Target, small nuclear ribonucleoprotein Sm D3 from Extremaceae: MTSTIGIPIKLLNEATGHLVTVEIDSGQTYRGKLIEAEDNMNCQLENINVTQRDGRVTHLDRVYIRGSHVRLFIVPDMLK

Starting binder, a 121-residue nanobody (VHH): QVQLVESGGGLVQAGGSLRLSCAASGFTSSIAYTYWYRQAPGKEREWVAAINMRSGSTRYADSVKGRFTISRDNAKNTVYLQMNSLKPEDTAVYYCNVITRPSDDTYAIYWGQGTQVTVSA

Modelled complex:
């Protein structure tokens, strides 16, 4: 974690190229490789497993997620 | 389930004050950092204030220093933003954001739903 830990979007941008988990306000979770993140939390992932609220899992090659729908990001600790 | 709920927003005249609350519930790992962000219509979300939940250390954006104070009540799992000397340019949706560490090799970043603050001239 850098000394600028008060800027969560910087933490997300540094996770580009890595496996992340994104939960949206519908309760679906997307686990895949982060390709791009924007300052407004819009992001694009590839090679994604989507887990539904009921636990069903489906696969997507690519997805664009609007930041206004993002409730949670989980990113690896690689930013030290 | 993990939830962050902001409250305390409203309409206030310039020069007035509001206190926002961010109530955290359902977290199984401790919250390391809590932040306030804001977003005015048509603008990018901007950082406002931060508190280290362990040490109590605080930081502020230059635009709010001296006017805004972030604080915590650990017994209630709640973080506050006291906003004084409000200006029309403080008008925005204010978001609570927290960082936790679910494991030694991950961070989790949670966002609340936001609370509207409107400052009239």
């Amino acid at each position: 974690m850098t000394s600028t830990i008060g800027i969560p979007i910087k933490l997300l941008n540094e996770a580009t190229g890595h496996l992340v988990t994104v939960e949206i306000d519908s309760g679906q979770t997307y686990r895949g490789k982060l390709i791009e993140a924007e300052d407004n939390m819009n992001c694009q992932l590839e090679n994604i497993n989507v887990t539904q609220r009921d636990g069903r899992v489906t696969h997507l090659d690519r997805v664009y997620i609007r930041g206004s729908h993002v409730r949670l990001f989980i990113v690896p600790d690689m930013l030290k | 389930q993990v939830q962050l709920v902001e409250s305390g927003g409203g309409l206030v005249q310039a020069g007035g004050s509001l206190r926002l609350s961010c109530a955290a519930s359902g977290f199984t790992s401790s919250i390391a950092y809590t932040y306030w962000y804001r977003q005015a219509p048509g603008k990018e979300r901007e950082w406002v204030a931060a508190i280290n939940m362990r040490s109590g250390s605080t930081r502020y954006a230059d635009s709010v220093k001296g006017r805004f104070t972030i604080s915590r009540d650990n017994a209630k799992n709640t973080v506050y933003l006291q906003m004084n000397s409000l200006k029309p340019e403080d008008t925005a949706v204010y978001y609570c954001n927290v960082i936790t560490r679910p494991s030694d090799d991950t961070y989790a970043i949670y966002w609340g739903q936001g609370t509207q603050v409107t400052v009239s001239a």

The site comprised the target's N-terminal region, including helical P8 and L11, a patch around M41, and the strand from R71 to P76, followed by loop residue D77. The binder's CDR3 ran along this strand, with D105, Y107, I109 and framework W111 forming backbone hydrogen bonds to target D77, V75, F73 and R71, respectively. CDR1 faced the N-terminal region.

Residues are numbered sequentially along each chain, not by an antibody scheme. All structures and binding outcomes were computed, and none was measured. Each design was made from, and compared with, the best design so far, termed the reference.

## Design 1: positions 101 and 110

Two CDR3 substitutions were made, R to Y at position 101 and Y to F at position 110. Predicted affinity worsened. In the reference, R101 formed a salt bridge with target D77 and Y110 lay against target L72. The variant could not be placed reliably. Loss of the positive charge was a plausible cause, although the two substitutions were not separated.

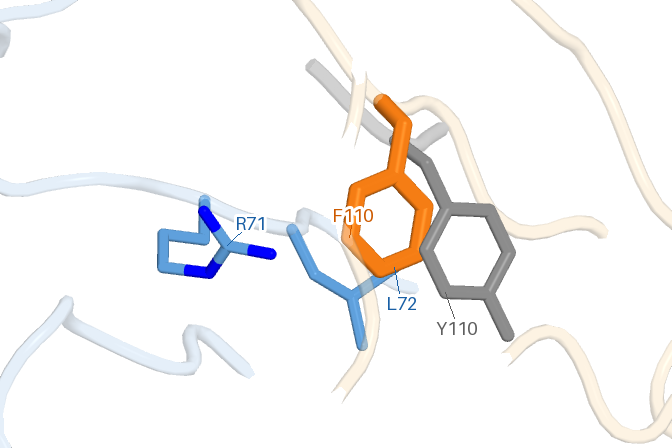
Y to F at binder position 110 near target R71 and L72, with the old side chain gray, the new one orange and target residues blue. Dashes in these pictures mark polar contacts in a single prediction; the discussion ignores those that don't recur across predictions.

## Design 2: position 109

Once I was changed to T at position 109 in CDR3, the binder was predicted to bind far more loosely. I109 had rested against target L11 and F73, bridging the helix and the strand. No dependable pose emerged for the variant, but the smaller, polar threonine probably suited this hydrophobic surface poorly.

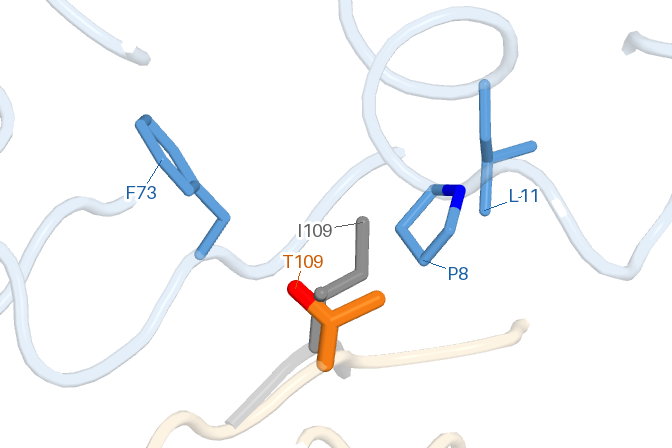
I to T at position 109, overlaid on the reference pose, with target P8, L11 and F73.

## Design 3: position 107

The modelled interaction suffered on substitution of Y to K at position 107 in CDR3. The tyrosine had packed against target L11 and D77, and the variant's placement was uncertain. Lysine can make the same backbone hydrogen bond to target V75, which suggested that the broad tyrosine side chain itself mattered.

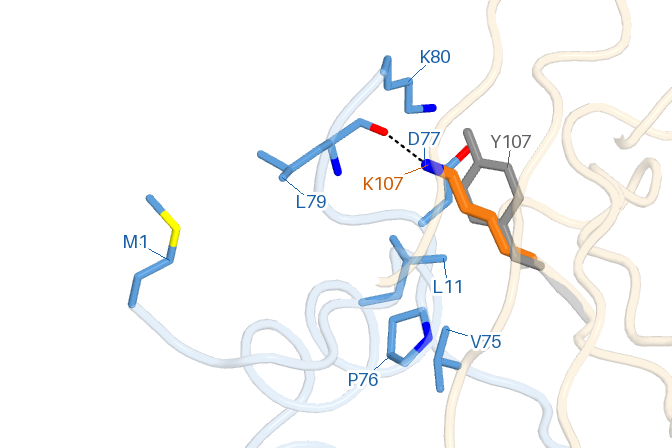
Y to K at position 107, with nearby target residues including L11, V75, P76 and D77.

## Design 4: position 108

For the variant carrying A to E at position 108 in CDR3, predicted affinity decreased. A108 had only grazed target L72, F73 and I74. A carboxylate may have been costly to bury beside these nonpolar residues, though there was no reliable pose to confirm this.

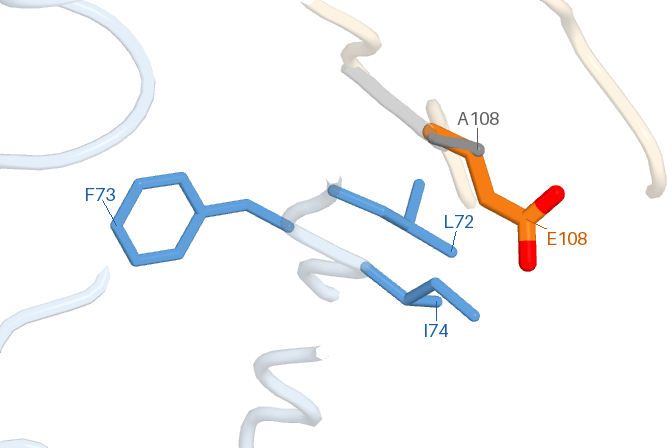
A to E at position 108, overlaid on the reference pose, with target L72, F73 and I74.

## Design 5: positions 99 and 101

With I to V at position 99 and R to K at position 101, both in CDR3, the modelled complex seemed more tightly bound. K101 preserved the salt bridge to target D77. V99 made only marginal contact with target P8, where I99 had packed, while binder I109 gained packing on that proline. The shorter side chain may have let the loop settle differently, but neither substitution could be credited alone. Both were carried forward in the new reference.

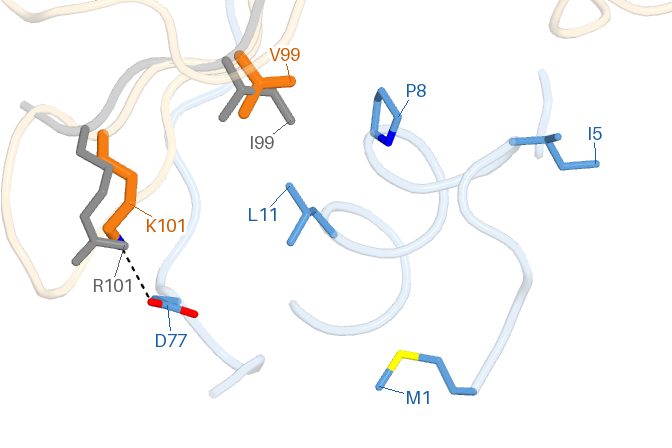
I to V at position 99 and R to K at position 101, with target M1, I5, P8, L11 and D77.

## Design 6: positions 104 and 107

CDR3 received D to Q at position 104 and Y to P at position 107. Predicted affinity worsened greatly. D104 had scarcely reached target D77, whereas Y107 had packed on target L11 and D77 and paired with the V75 backbone. Proline lacks both an aromatic ring and a backbone NH, making position 107 the likelier cause, although the variant had no well-defined pose.

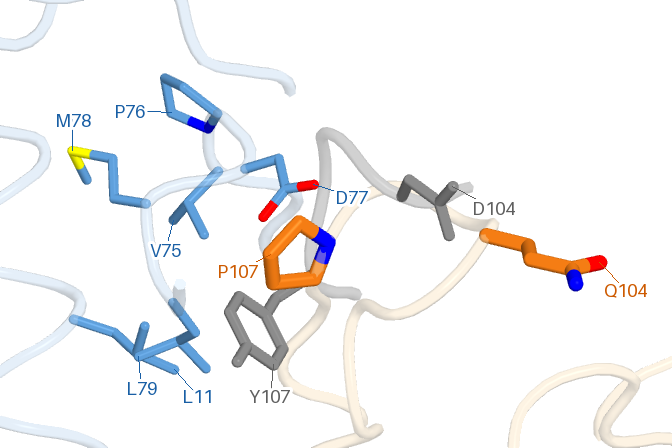
Y to P at position 107 and D to Q at position 104, with target L11 and V75 through L79.

## Design 7: position 108

After substitution of A to V at position 108, the binder was predicted to bind about as before. Valine packed against target L72 and I74, which alanine had only brushed, yet the added contact brought no clear benefit. This CDR3 position appeared to accept a small nonpolar group more readily than glutamate. Design 5 remained the reference.

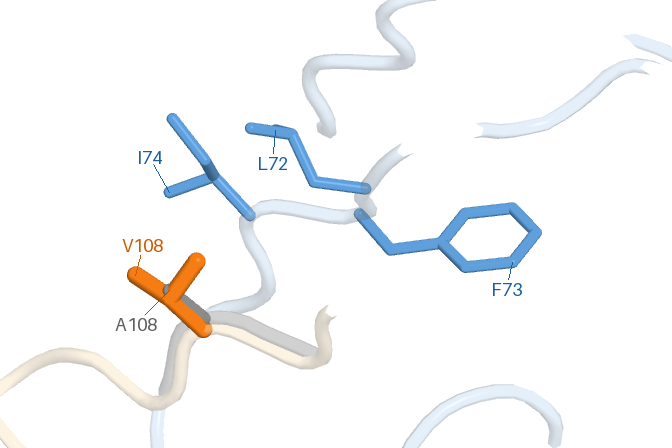
A to V at position 108, with target L72, F73 and I74.

## Design 8: position 106

The computed interaction benefited from T to Y at position 106 in CDR3. In the reference, threonine only skimmed target I74 through D77, whereas tyrosine packed against I74 and P76. The larger ring probably covered a nonpolar stretch of the strand that threonine could not span. This design became the reference.

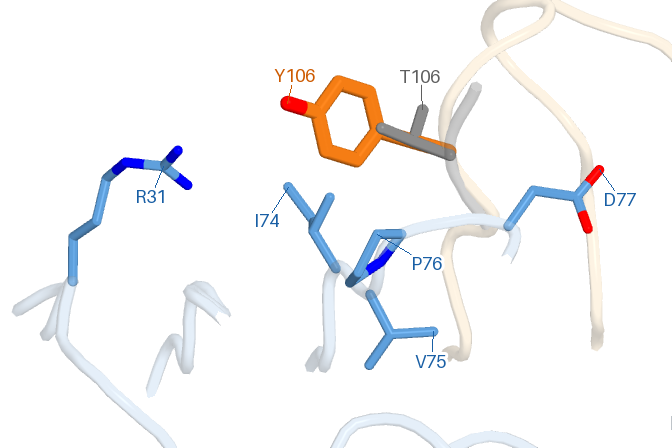
T to Y at position 106, with target R31 and I74 through D77.

## Design 9: positions 104 and 107

The predicted affinity of the variant with D to N at position 104 and Y to G at position 107 decreased sharply. Binder D104 had been peripheral, just reaching target D77 and K80. Glycine removed the ring that lay on target L11 and D77 and may also have made CDR3 too flexible. This remained an inference, since two residues changed and the binding geometry was unresolved.

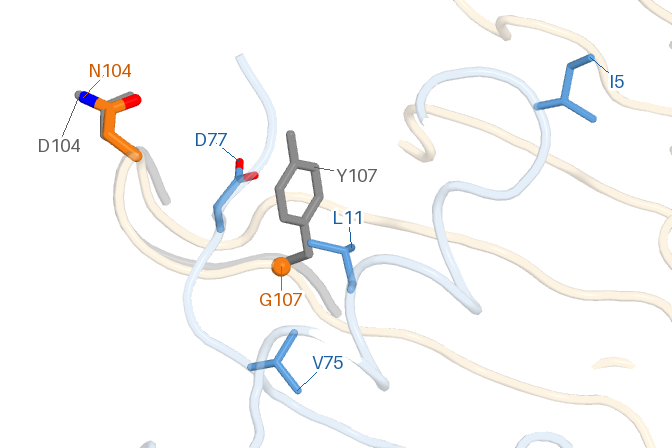
Y to G at position 107 and D to N at position 104, with target I5, L11, V75 and D77.

## Design 10: positions 101 and 110

With K to L at position 101 and Y to W at position 110, the modelled complex seemed much more loosely bound. L101 lost the salt bridge to target D77 and found no stable contact in its place, while W110 still rested on target L72. The contacts pointed to the missing charge, although a cost from the bulkier tryptophan could not be excluded.

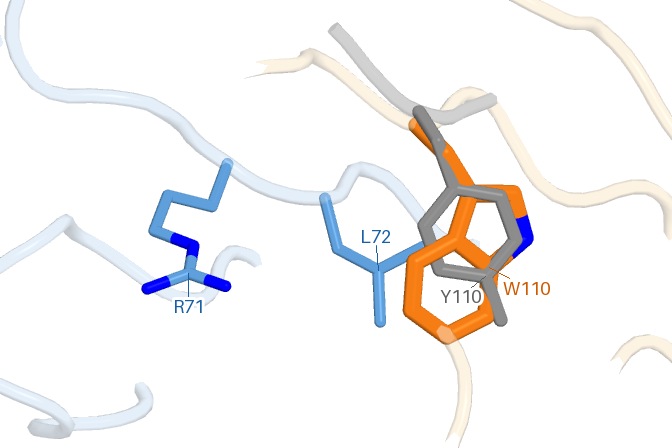
Y to W at position 110, with target R71 and L72.

## Design 11: positions 35 and 105

The substitutions were Y to W at position 35 in CDR1 and D to E at position 105 in CDR3. Predicted affinity worsened markedly. Y35 had hydrogen-bonded to the backbone of target I5, G6 and I7. W35 kept only the I5 bond and packed on I7 and P8 instead of G6 and P8. E105 retained the backbone bond to target D77 but lost the salt bridge to target K80. Either added bulk at 35 or the longer acid at 105 could have been responsible.

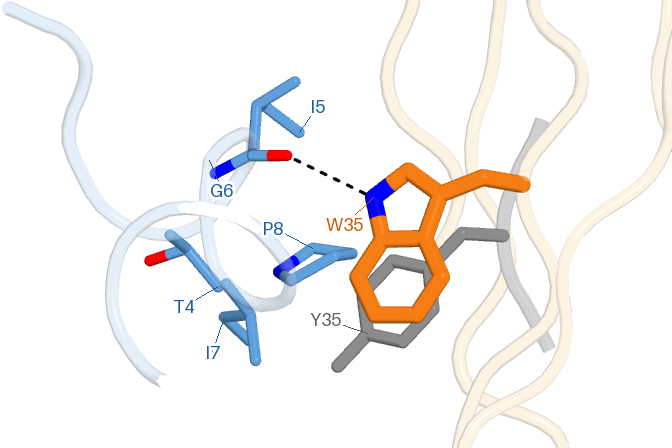
Y to W at position 35, with target T4 through P8.

## Design 12: position 106

Once Y was changed to F at position 106, the binder was expected to hold the target about as tightly as before. Phenylalanine covered target I74 and P76 as tyrosine had, suggesting that the ring supplied the useful contact and the hydroxyl added little. Design 8, with Y106, remained the reference.

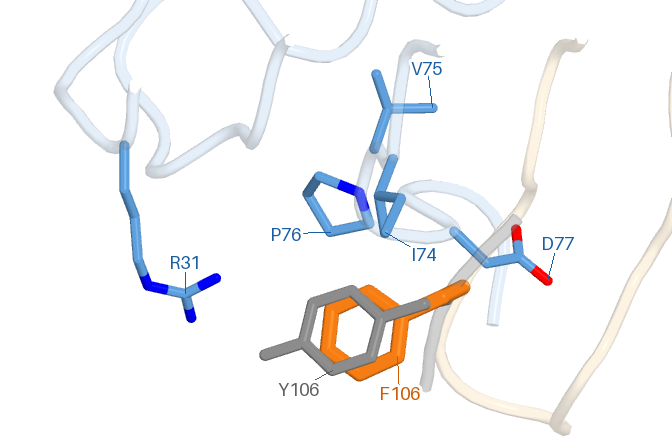
Y to F at position 106, with target R31 and I74 through D77.

## Design 13: positions 33 and 107

When Y to F at position 33 in CDR1 was combined with Y to S at position 107 in CDR3, the predicted interaction suffered severely. Y33 had contacted target I5, and Y107 target L11 and D77. The variant yielded no trustworthy pose. Because F33 kept its ring and S107 did not, lost packing at 107 was the more plausible explanation, though it was not isolated here.

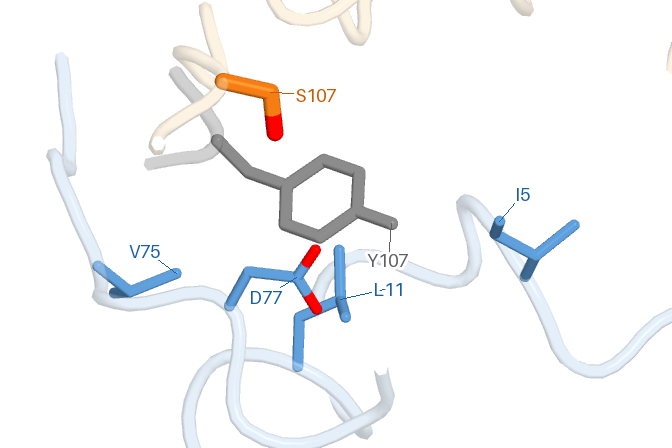
Y to S at position 107, overlaid on the reference pose, with target I5, L11, V75 and D77.

## Design 14: position 110

For the variant with Y to P at position 110, computed affinity decreased steeply. Y110 had lain on target L72, between binder I109 and W111, which both paired with the target's backbone. The variant could not be positioned with confidence, but proline probably distorted this paired segment as well as removing the aromatic contact.

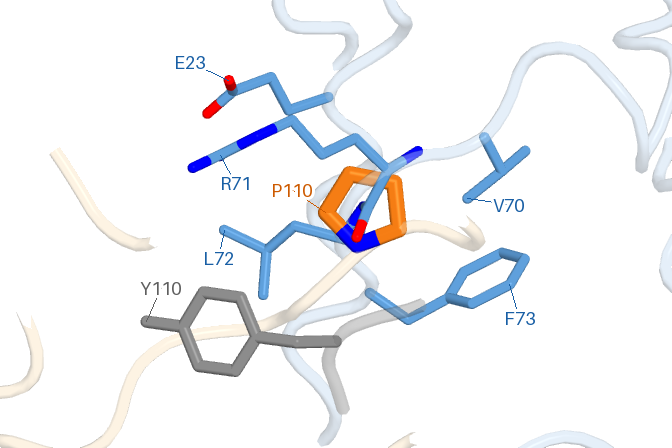
Y to P at position 110, overlaid on the reference pose, with target E23 and V70 through F73.

## Design 15: positions 33 and 105

With Y to L at position 33 and D to V at position 105, the modelled complex seemed far more loosely bound. In CDR1, L33 packed on target I7, whereas Y33 had packed on I5. In CDR3, V105 kept the backbone bond to target D77 but could not form the salt bridge to target K80. Altered CDR1 packing or a nonpolar group beside charged residues may each have contributed.

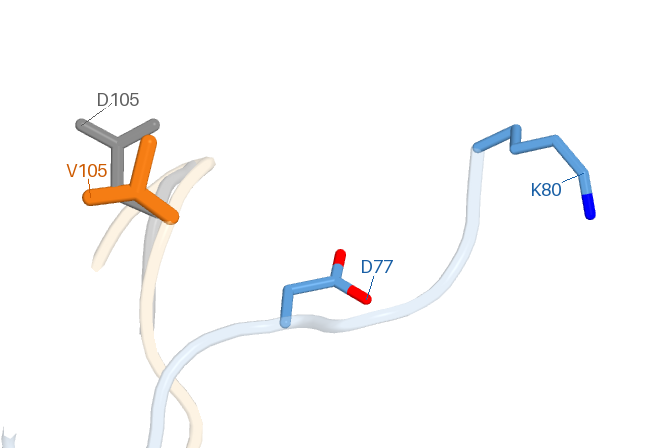
D to V at position 105, with target D77 and K80.

## Design 16: position 35

CDR1 received Y to N at position 35. Predicted affinity improved. N35 still packed on target P8 but gave up the tyrosine's hydrogen bonds to the backbone of target I5, G6 and I7. In the binder framework, E44 gained a hydrogen bond and packing with target N40, and R45 gained a hydrogen bond to the backbone of target S68. A smaller residue may have let the framework sit closer, consistent with the poor result of the design containing W35. This design became the reference.

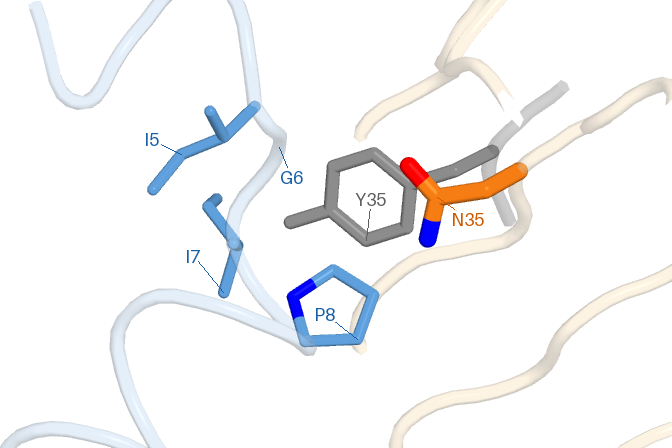
Y to N at position 35, with target I5, G6, I7 and P8.

## Design 17: position 101

After substitution of K to N at position 101, the binder was predicted to bind much more loosely. Lysine had both packed against target D77 and formed a salt bridge with it, whereas the short, neutral asparagine made no lasting contact. Binder N97 also lost its packing on target P8. New contacts of binder P102 with target D77 and binder Y107 with target V75 did not compensate. This single substitution supported a need for a long, positively charged side chain at 101, and it was not retained.

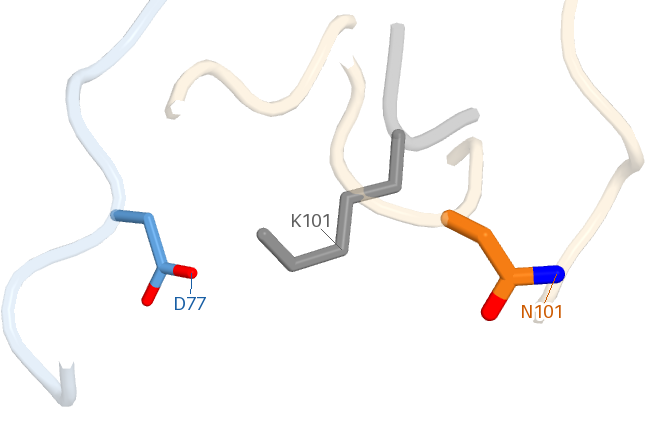
K to N at position 101, with target D77.

## Final design and target preferences

The best design overall was design 16: QVQLVESGGGLVQAGGSLRLSCAASGFTSSIAYTNWYRQAPGKEREWVAAINMRSGSTRYADSVKGRFTISRDNAKNTVYLQMNSLKPEDTAVYYCNVVTKPSDDYYAIYWGQGTQVTVSA

It carried Y to N at position 35, I to V at position 99, R to K at position 101 and T to Y at position 106. Its predicted binding was far better than that of the starting binder, and its interface was modelled with confidence.

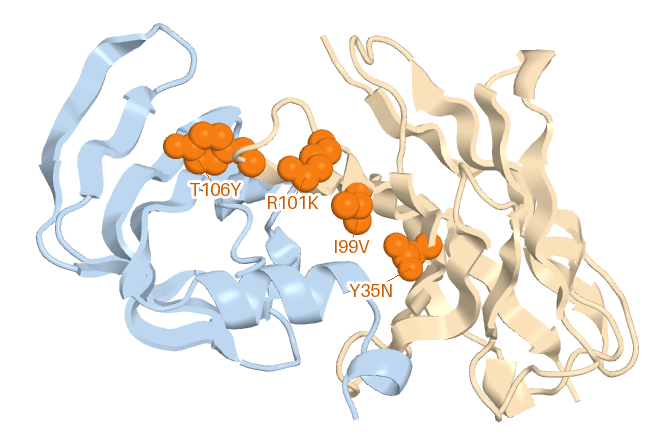
The whole final complex, with the target pale blue, the binder pale orange and side chains that differ from the start as orange spheres.

The predictions favored a CDR3 paired backbone to backbone with target R71 through D77. Along it, single substitutions supported a hydrophobic isoleucine at 109 against target P8, L11 and F73, a tyrosine at 107 against target L11 and D77, and a positive charge at 101 facing D77. An aromatic ring at 106, either tyrosine or phenylalanine, suited target I74 and P76, and alanine or valine served at 108. In CDR1, the smaller asparagine was preferred to tyrosine at 35, beside target P8. Binder Y110 covered target L72, and framework Y37, E44, R45, W47 and W111 extended the interface, although these framework positions were never varied.

The predictions disfavored threonine at binder position 109, glutamate at 108 and proline at 110, within the paired segment. Substitutions at 33, 104 and 105 occurred only alongside others, so their own effects remained unknown. Every design that replaced Y107 or removed the positive charge at 101 was predicted to bind more weakly.